The starting design is a 94-residue helical minibinder directed at a polymerase nucleotidyl transferase domain-containing protein from Campylobacterales. All structures and binding outcomes described here are computed, not measured.

Target sequence: MTKEIIINQLSKLKPKYEKEGLKIYGLFGSYAHDQATPESDIDILVEATPEFAARYGFSAIARLKDIEKEISNILGVKVDLADRSGMGQTAKKFIIDRTIYV

Starting design: SRERLRRLFARLLRRFTGLDLSDRQVDYIFLWFYLGMLAGGYPESQHEGFVRAKVEQARRELQDMSRAEAQEAVDAFVRHYPLETGLEYLRAAQ

Binder residues I29, A58, L62, V74 and F77 gather around F58, in a target loop, while binder W32, L35 and Y89 cover target P50. Along binder helix 3, K54, Q57 and E61 hydrogen-bond to the target backbone at A54, R55 and F58, respectively. Binder H80 bonds to target D83, and binder Y89 to target E47. All substitutions are in the binder, and each mutant is built on and compared with the incumbent, the best design so far.

## Mutant 1: Y81->F

Y81, in a binder loop, rests against target A48 and A53. Y81->F is modeled here, and it appears to enhance binding greatly, making this mutant the incumbent. F81 keeps both contacts and adds target A60, while binder H80 reaches target L64. Losing the hydroxyl probably lets the ring settle into this nonpolar patch.

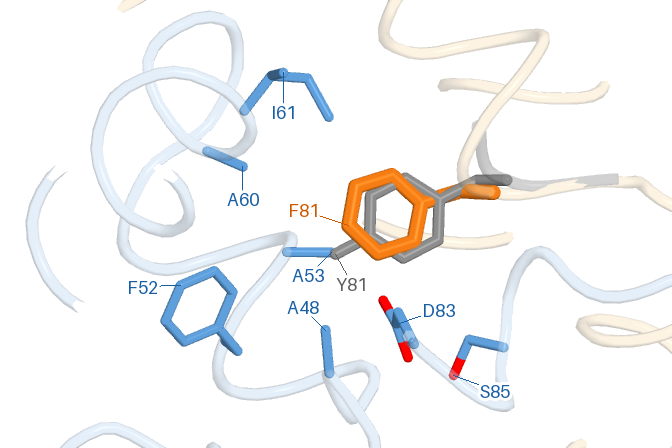
Y81->F near target A48, A53 and A60, with the old side chain gray, the new one orange and target residues blue. These views use one predicted model apiece and draw its polar contacts as dashes; the discussion ignores those that don't recur across predictions.

## Mutant 2: E61->M

E61 lies against target F58 and hydrogen-bonds to its backbone. E61->M weakens predicted binding and is set aside. Methionine touches target F58 and S59 but forms no hydrogen bond, suggesting that nonpolar contact cannot replace the polar one.

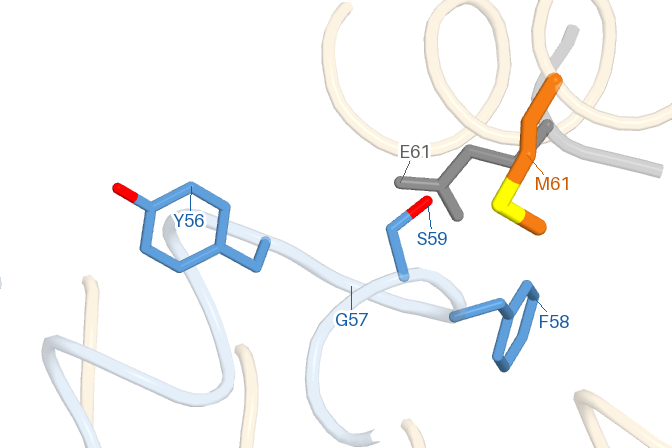
E61->M beside target Y56, G57, F58 and S59.

## Mutant 3: F81->V

F81 contacts target A48, A53 and A60. The F81->V variant shows much poorer predicted binding, so F81 stays. Valine only grazes target S85, and binder H80 loses target L64. The short, branched side chain probably cannot reach the alanine patch.

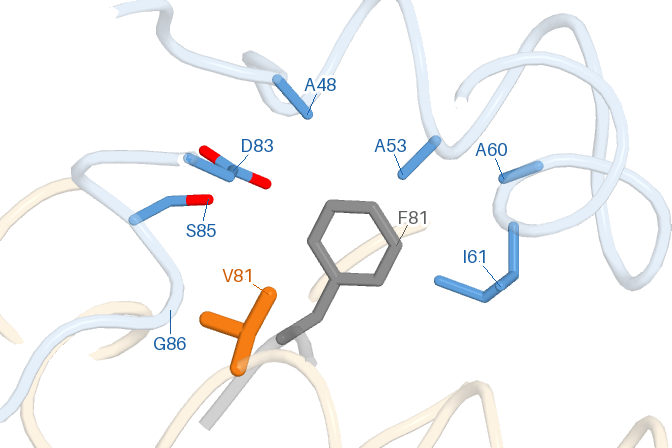
F81->V with target A48, A53, A60 and S85.

## Mutant 4: F33->Q/E61->W

F33, on helix 2, covers target A53, A54 and G57, and E61 bonds to the target F58 backbone. With F33->Q/E61->W, the binder is expected to bind far less tightly, and the incumbent stands. No reliable bound arrangement emerges, so contacts cannot explain the loss or assign it to either substitution.

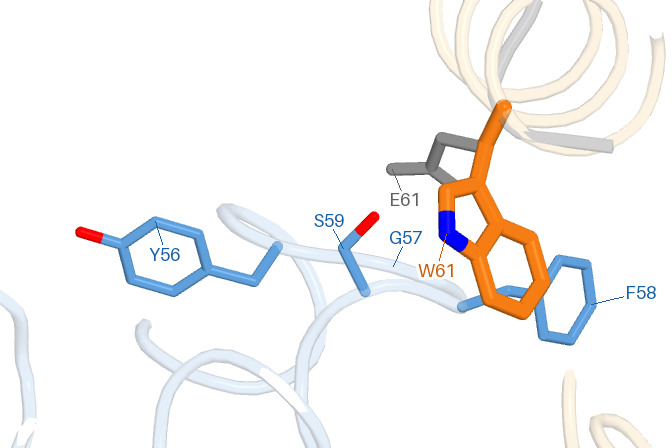
E61->W, overlaid on the incumbent's pose, near target F58 and S59.

## Mutant 5: Q25->I/A73->K

Q25, on helix 2, has no persistent target contact, and A73, on helix 4, only brushes target F58. Computed against the incumbent, the pair is positive for binding, and both are carried forward. I25 and K73 engage the target no more than their predecessors, leaving the gain unexplained.

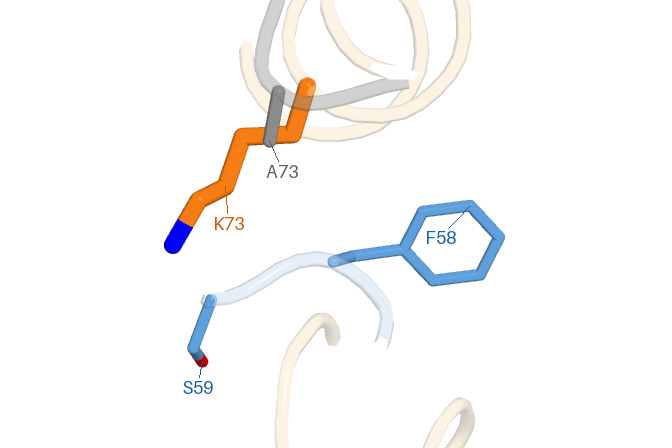
A73->K near target F58 and S59.

## Mutant 6: F33->Y/E61->Q

F33 covers target A53, A54 and G57, while E61 now bonds to target S59 as well as the F58 backbone. When modeled, F33->Y/E61->Q appears to leave binding essentially unaffected and is not retained. Q61 adds a backbone hydrogen bond to target Y56, but Y33 gives up target A53. The effects may cancel.

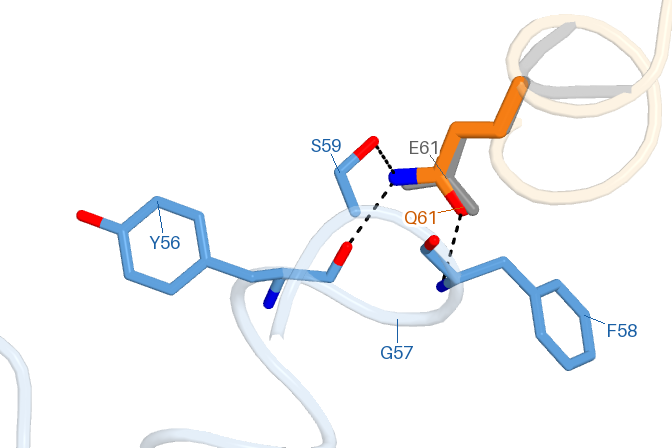
E61->Q alongside target Y56, F58 and S59.

## Mutant 7: F50->L/F81->Y

F50, on helix 3, skims target A54, and F81 occupies the alanine patch. F50->L/F81->Y sharply weakens predicted binding and is dropped. L50 makes no lasting contact, and Y81 exchanges target A60 for S85. Binder K73 gains target F58, but contacts from binder F33 to target A53 and binder H80 to target L64 disappear. Mutant 1 points to the restored hydroxyl as a likely cause.

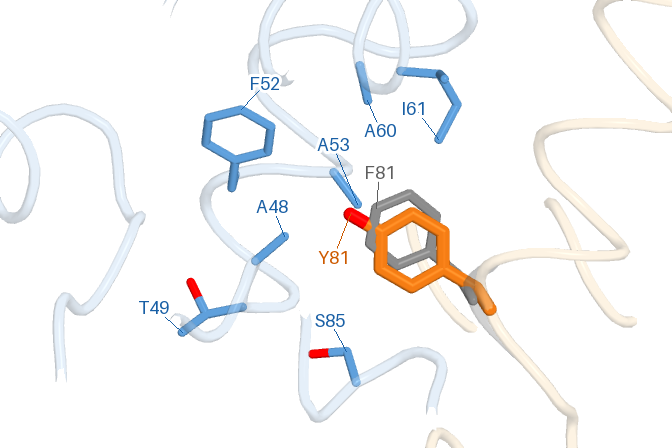
F81->Y among target A48, A53, A60 and S85.

## Mutant 8: G36->Y/L62->V

G36, on helix 2, lies just within reach of target P50, E51 and A54, while L62, on helix 3, presses on target F58. This variant shows far poorer predicted binding and is discarded. Y36 meets those neighbors fully, but binder F33 loses target A53, binder A39 loses target E51, and V62 scarcely reaches target F58. Crowding at position 36, looser packing at 62, or both may be responsible.

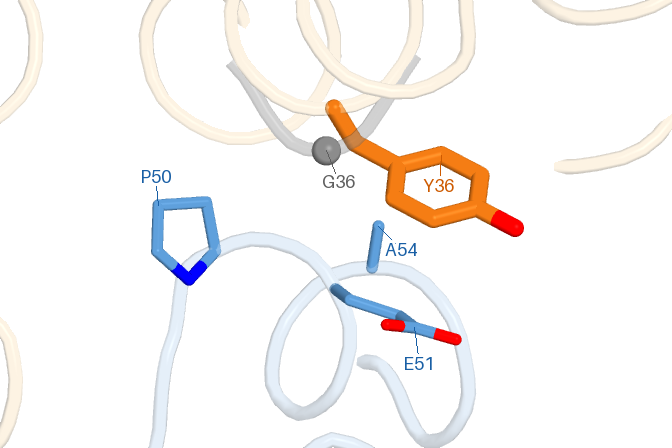
G36->Y facing target P50, E51 and A54.

## Mutant 9: K73->F

K73 makes only glancing contact with target F58. With K73->F, the binder is expected to bind less tightly, so lysine remains. The ring does lie against target F58 and S59, so the contacts do not explain the decline. A polar side chain may suit this peripheral position better than a large aromatic one.

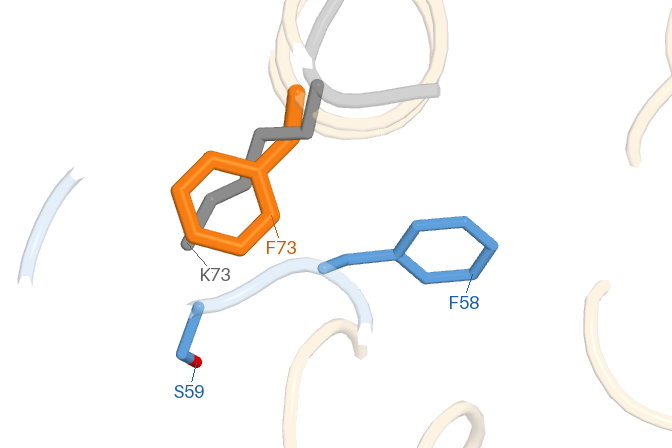
K73->F next to target F58 and S59.

## Mutant 10: G36->W/E61->L

G36 lightly touches target P50, E51 and A54, and E61 bonds to target F58 and S59. The modeled pair appears to impair binding severely and is not kept. The binder cannot be placed with confidence, so any reason is tentative: tryptophan may be too bulky, and leucine's side chain cannot hydrogen-bond.

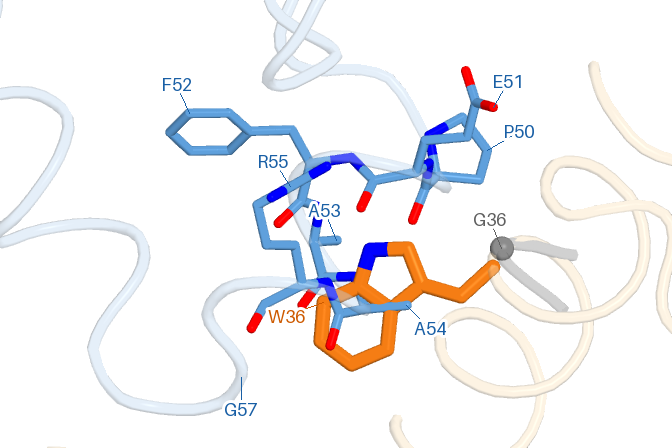
G36->W, overlaid on the incumbent's pose, near target P50, E51 and A54.

## Mutant 11: Q57->L/E61->S

Q57 bonds to the target R55 backbone, and E61 to target F58 and S59. Q57->L/E61->S weakens computed binding, leaving the incumbent in place. L57 leans on target Y56, while S61 hardly reaches the target. Binder K73 gains target F58, and binder F33 loses target A53. The missing helix 3 hydrogen bonds are a plausible cause.

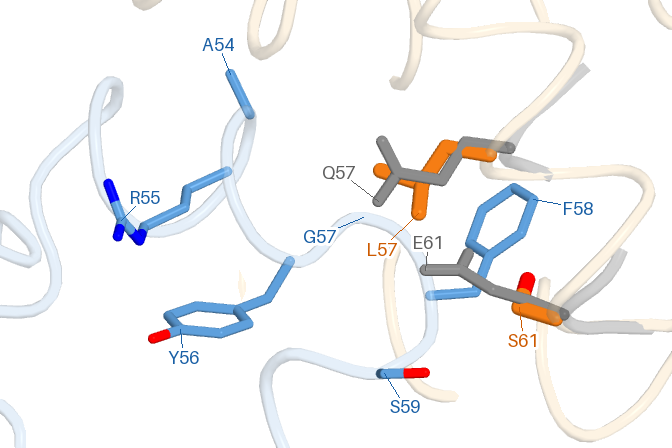
Q57->L/E61->S along the target stretch from A54 to S59.

## Mutant 12: Y28->T/E61->Q

Y28, on helix 2, has no stable target contact, whereas E61 bonds to target F58 and S59. The Y28->T/E61->Q variant shows better predicted binding and becomes the incumbent. T28 also stays clear of the target. Q61 keeps the existing bonds and adds one to the target Y56 backbone, although binder T85 loses its bond to target S85. Unlike glutamate, glutamine readily donates hydrogen bonds to backbone carbonyls, which may help, but neither substitution is tested alone.

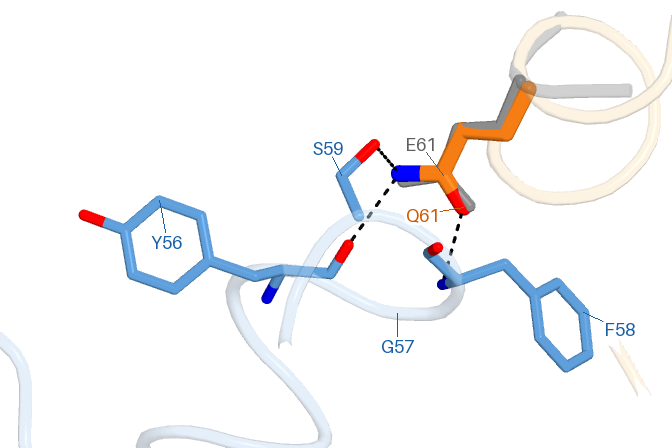
E61->Q with target Y56, G57, F58 and S59.

## Mutant 13: W32->K/E88->R

W32, on helix 2, covers target P50 and A53, and E88, on helix 5, grazes target Q89 and K92. With W32->K/E88->R, the binder is expected to bind much less tightly, and neither is kept. K32 retains both contacts, R88 puts positive charge near target K92, and binder F33 loses target A53. Charge repulsion and loss of the broad indole surface could each contribute.

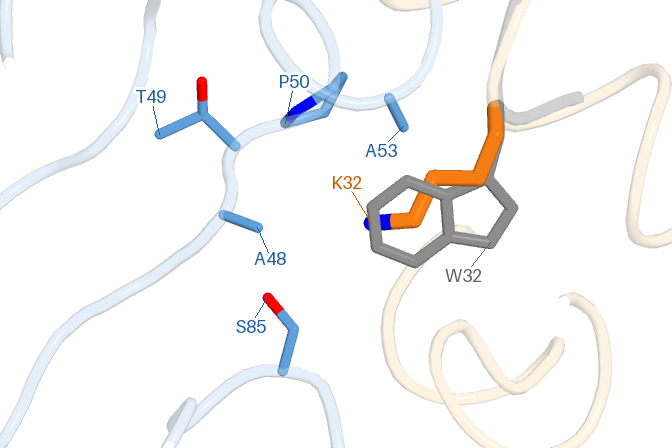
W32->K beside target T49, P50 and A53.

## Mutant 14: A39->L/F81->L

A39, on helix 2, touches target E51, and F81 sits on target A48, A53 and A60. Against the incumbent, the computed outcome is roughly flat for binding, and the pair is not adopted. L81 only skims the patch, but L39 adds target P50. Binder W32 also gains target T49, and binder H80 and T85 bond to the target backbone at G86 and S85. These additions may offset the lost ring.

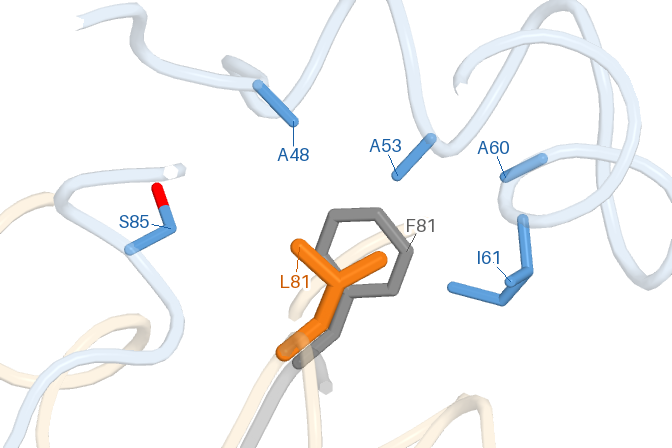
F81->L near target A48, A53, A60 and S85.

## Mutant 15: F33->I/F77->A

F33 contacts target A53, A54 and G57, and F77, on helix 4, contacts target A53, G57 and F58. In the model, F33->I/F77->A appears to leave binding about the same, and the incumbent holds. I33 merely brushes target A54, and A77 keeps only target F58, which binder K73 now also engages. The contacts do not explain why removing both rings costs so little.

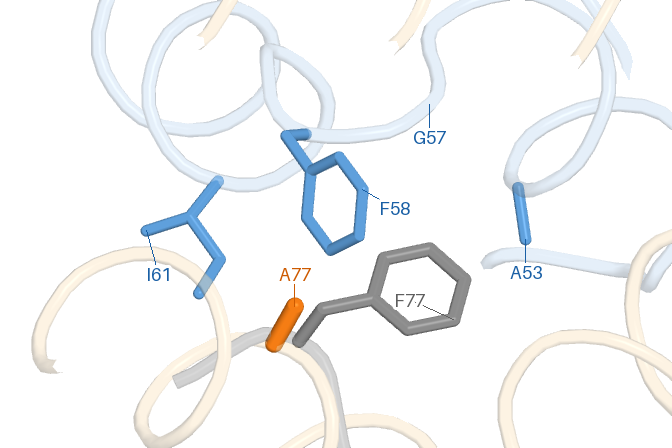
F77->A opposite target A53, G57, F58 and I61.

## Mutant 16: H80->M

H80, on helix 4, lies against target I61 and L64 and hydrogen-bonds to target D83. H80->M has no appreciable effect on predicted binding and is not carried forward. Methionine trades target D83 for F52 and A60, while binder W32, P82 and T85 pick up target T49, G86 and S85, respectively. Broader packing may compensate for the lost bond.

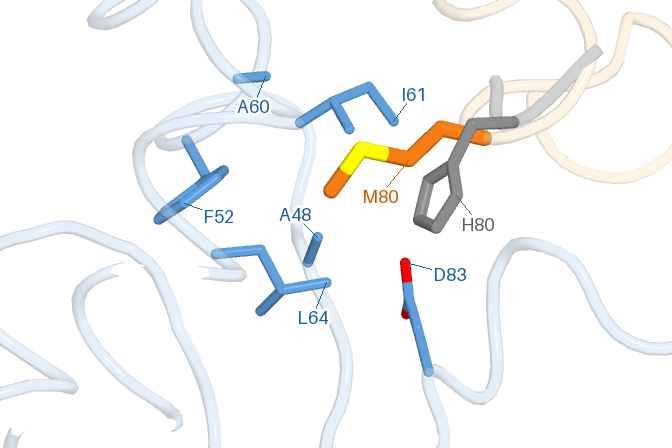
H80->M among target F52, A60, I61, L64 and D83.

## Mutant 17: G36->P/L62->E

G36 sits close to target P50, E51 and A54, and L62 flanks target F58. The G36->P/L62->E variant shows poorer predicted binding and is set aside. P36 contacts target P50 and A54, and E62 still meets target F58, but binder F33 loses target A53. Proline may distort helix 2, and a carboxylate is probably a poor partner for the nonpolar ring.

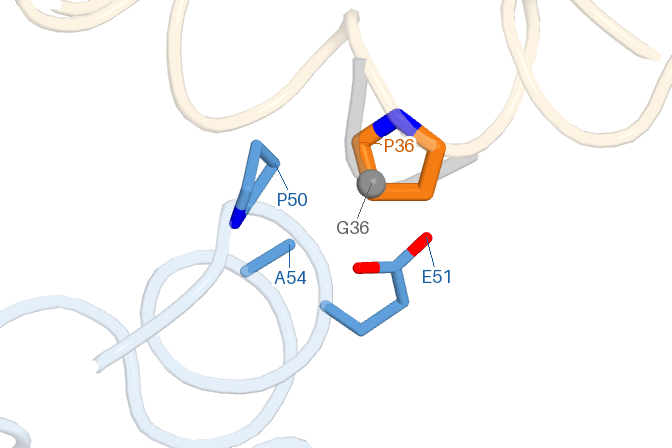
G36->P next to target P50, E51 and A54.

## Mutant 18: Q57->W/L62->Y

Q57 bonds to the target R55 backbone, and L62 rests on target F58. With Q57->W/L62->Y, the binder is expected to bind less tightly, so the incumbent remains. W57 lies on target Y56 and G57, Y62 keeps target F58, and binder T85 regains target S85. However, the bond to target R55 disappears, as do binder Q61's backbone bonds and binder F33's contact with target A53. The added bulk probably disturbs the fit of helix 3.

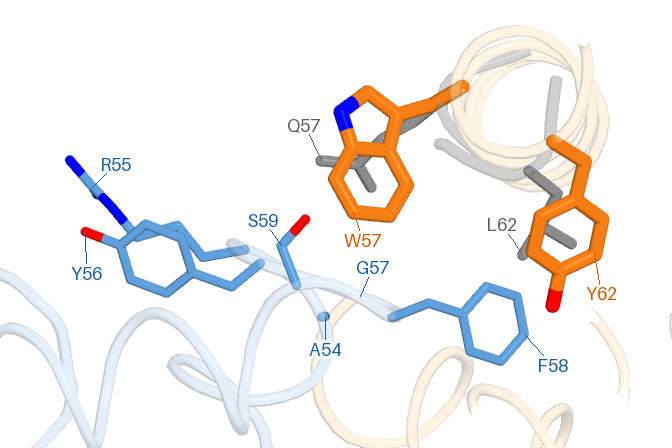
Q57->W/L62->Y beside target R55, Y56, G57 and F58.

## Mutant 19: I29->V/K73->A

I29, on helix 2, presses against target F58, which K73 only grazes. Computed against the incumbent, I29->V/K73->A is about neutral for binding and is not adopted. Both smaller residues preserve the contact pattern. This suggests that lysine is dispensable at position 73 and that Q25->I may have mattered in mutant 5.

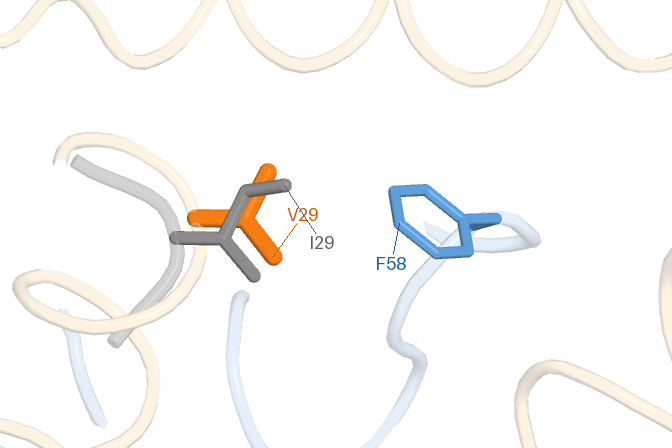
I29->V beside target F58.

## The final design and the target's preferences

The best design overall is mutant 12, which carries Q25->I/Y28->T/E61->Q/A73->K/Y81->F. It is predicted to bind far better than the starting design, and its interface is modeled with confidence.

Final sequence: SRERLRRLFARLLRRFTGLDLSDRIVDTIFLWFYLGMLAGGYPESQHEGFVRAKVEQARRQLQDMSRAEAQEKVDAFVRHFPLETGLEYLRAAQ

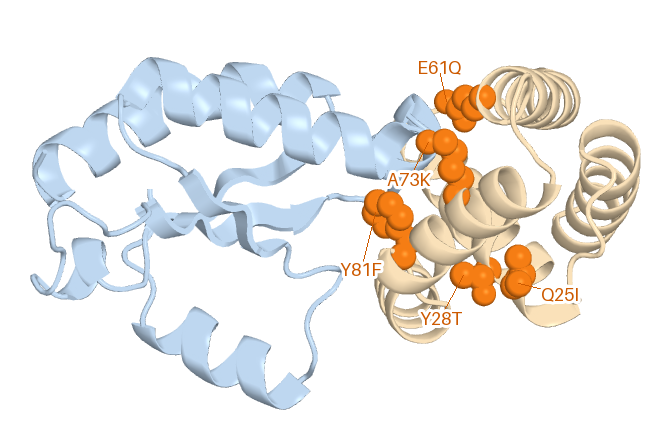
The final complex, with the target pale blue, the binder pale orange and side chains that differ from the start as orange spheres.

The predictions favor a binder that surrounds target F58 with nonpolar side chains, here at positions 29, 58, 62, 74 and 77, and covers target P50 with W32, L35 and Y89. The clearest preference is for phenylalanine at binder position 81, against target A48, A53 and A60. Tyrosine and valine fare much worse there, and leucine breaks even in a mutant that also carries A39->L.

Along helix 3, the predictions favor long hydrogen-bond donors that reach the target backbone, as binder K54, Q57 and Q61 do. Other binder positions are more permissive: 80 accepts histidine or methionine, and smaller nonpolar residues at 29, 33 and 77 are tolerated in the pairs examined.

The predictions disfavor nonpolar replacements at binder positions 57 and 61 and phenylalanine at 73. On the evidence of paired substitutions only, they also favor keeping binder W32, G36 and L62 and avoiding positive charge near target K92. Extra contact alone is an unreliable guide to predicted affinity, especially when it displaces hydrogen bonds to the target backbone.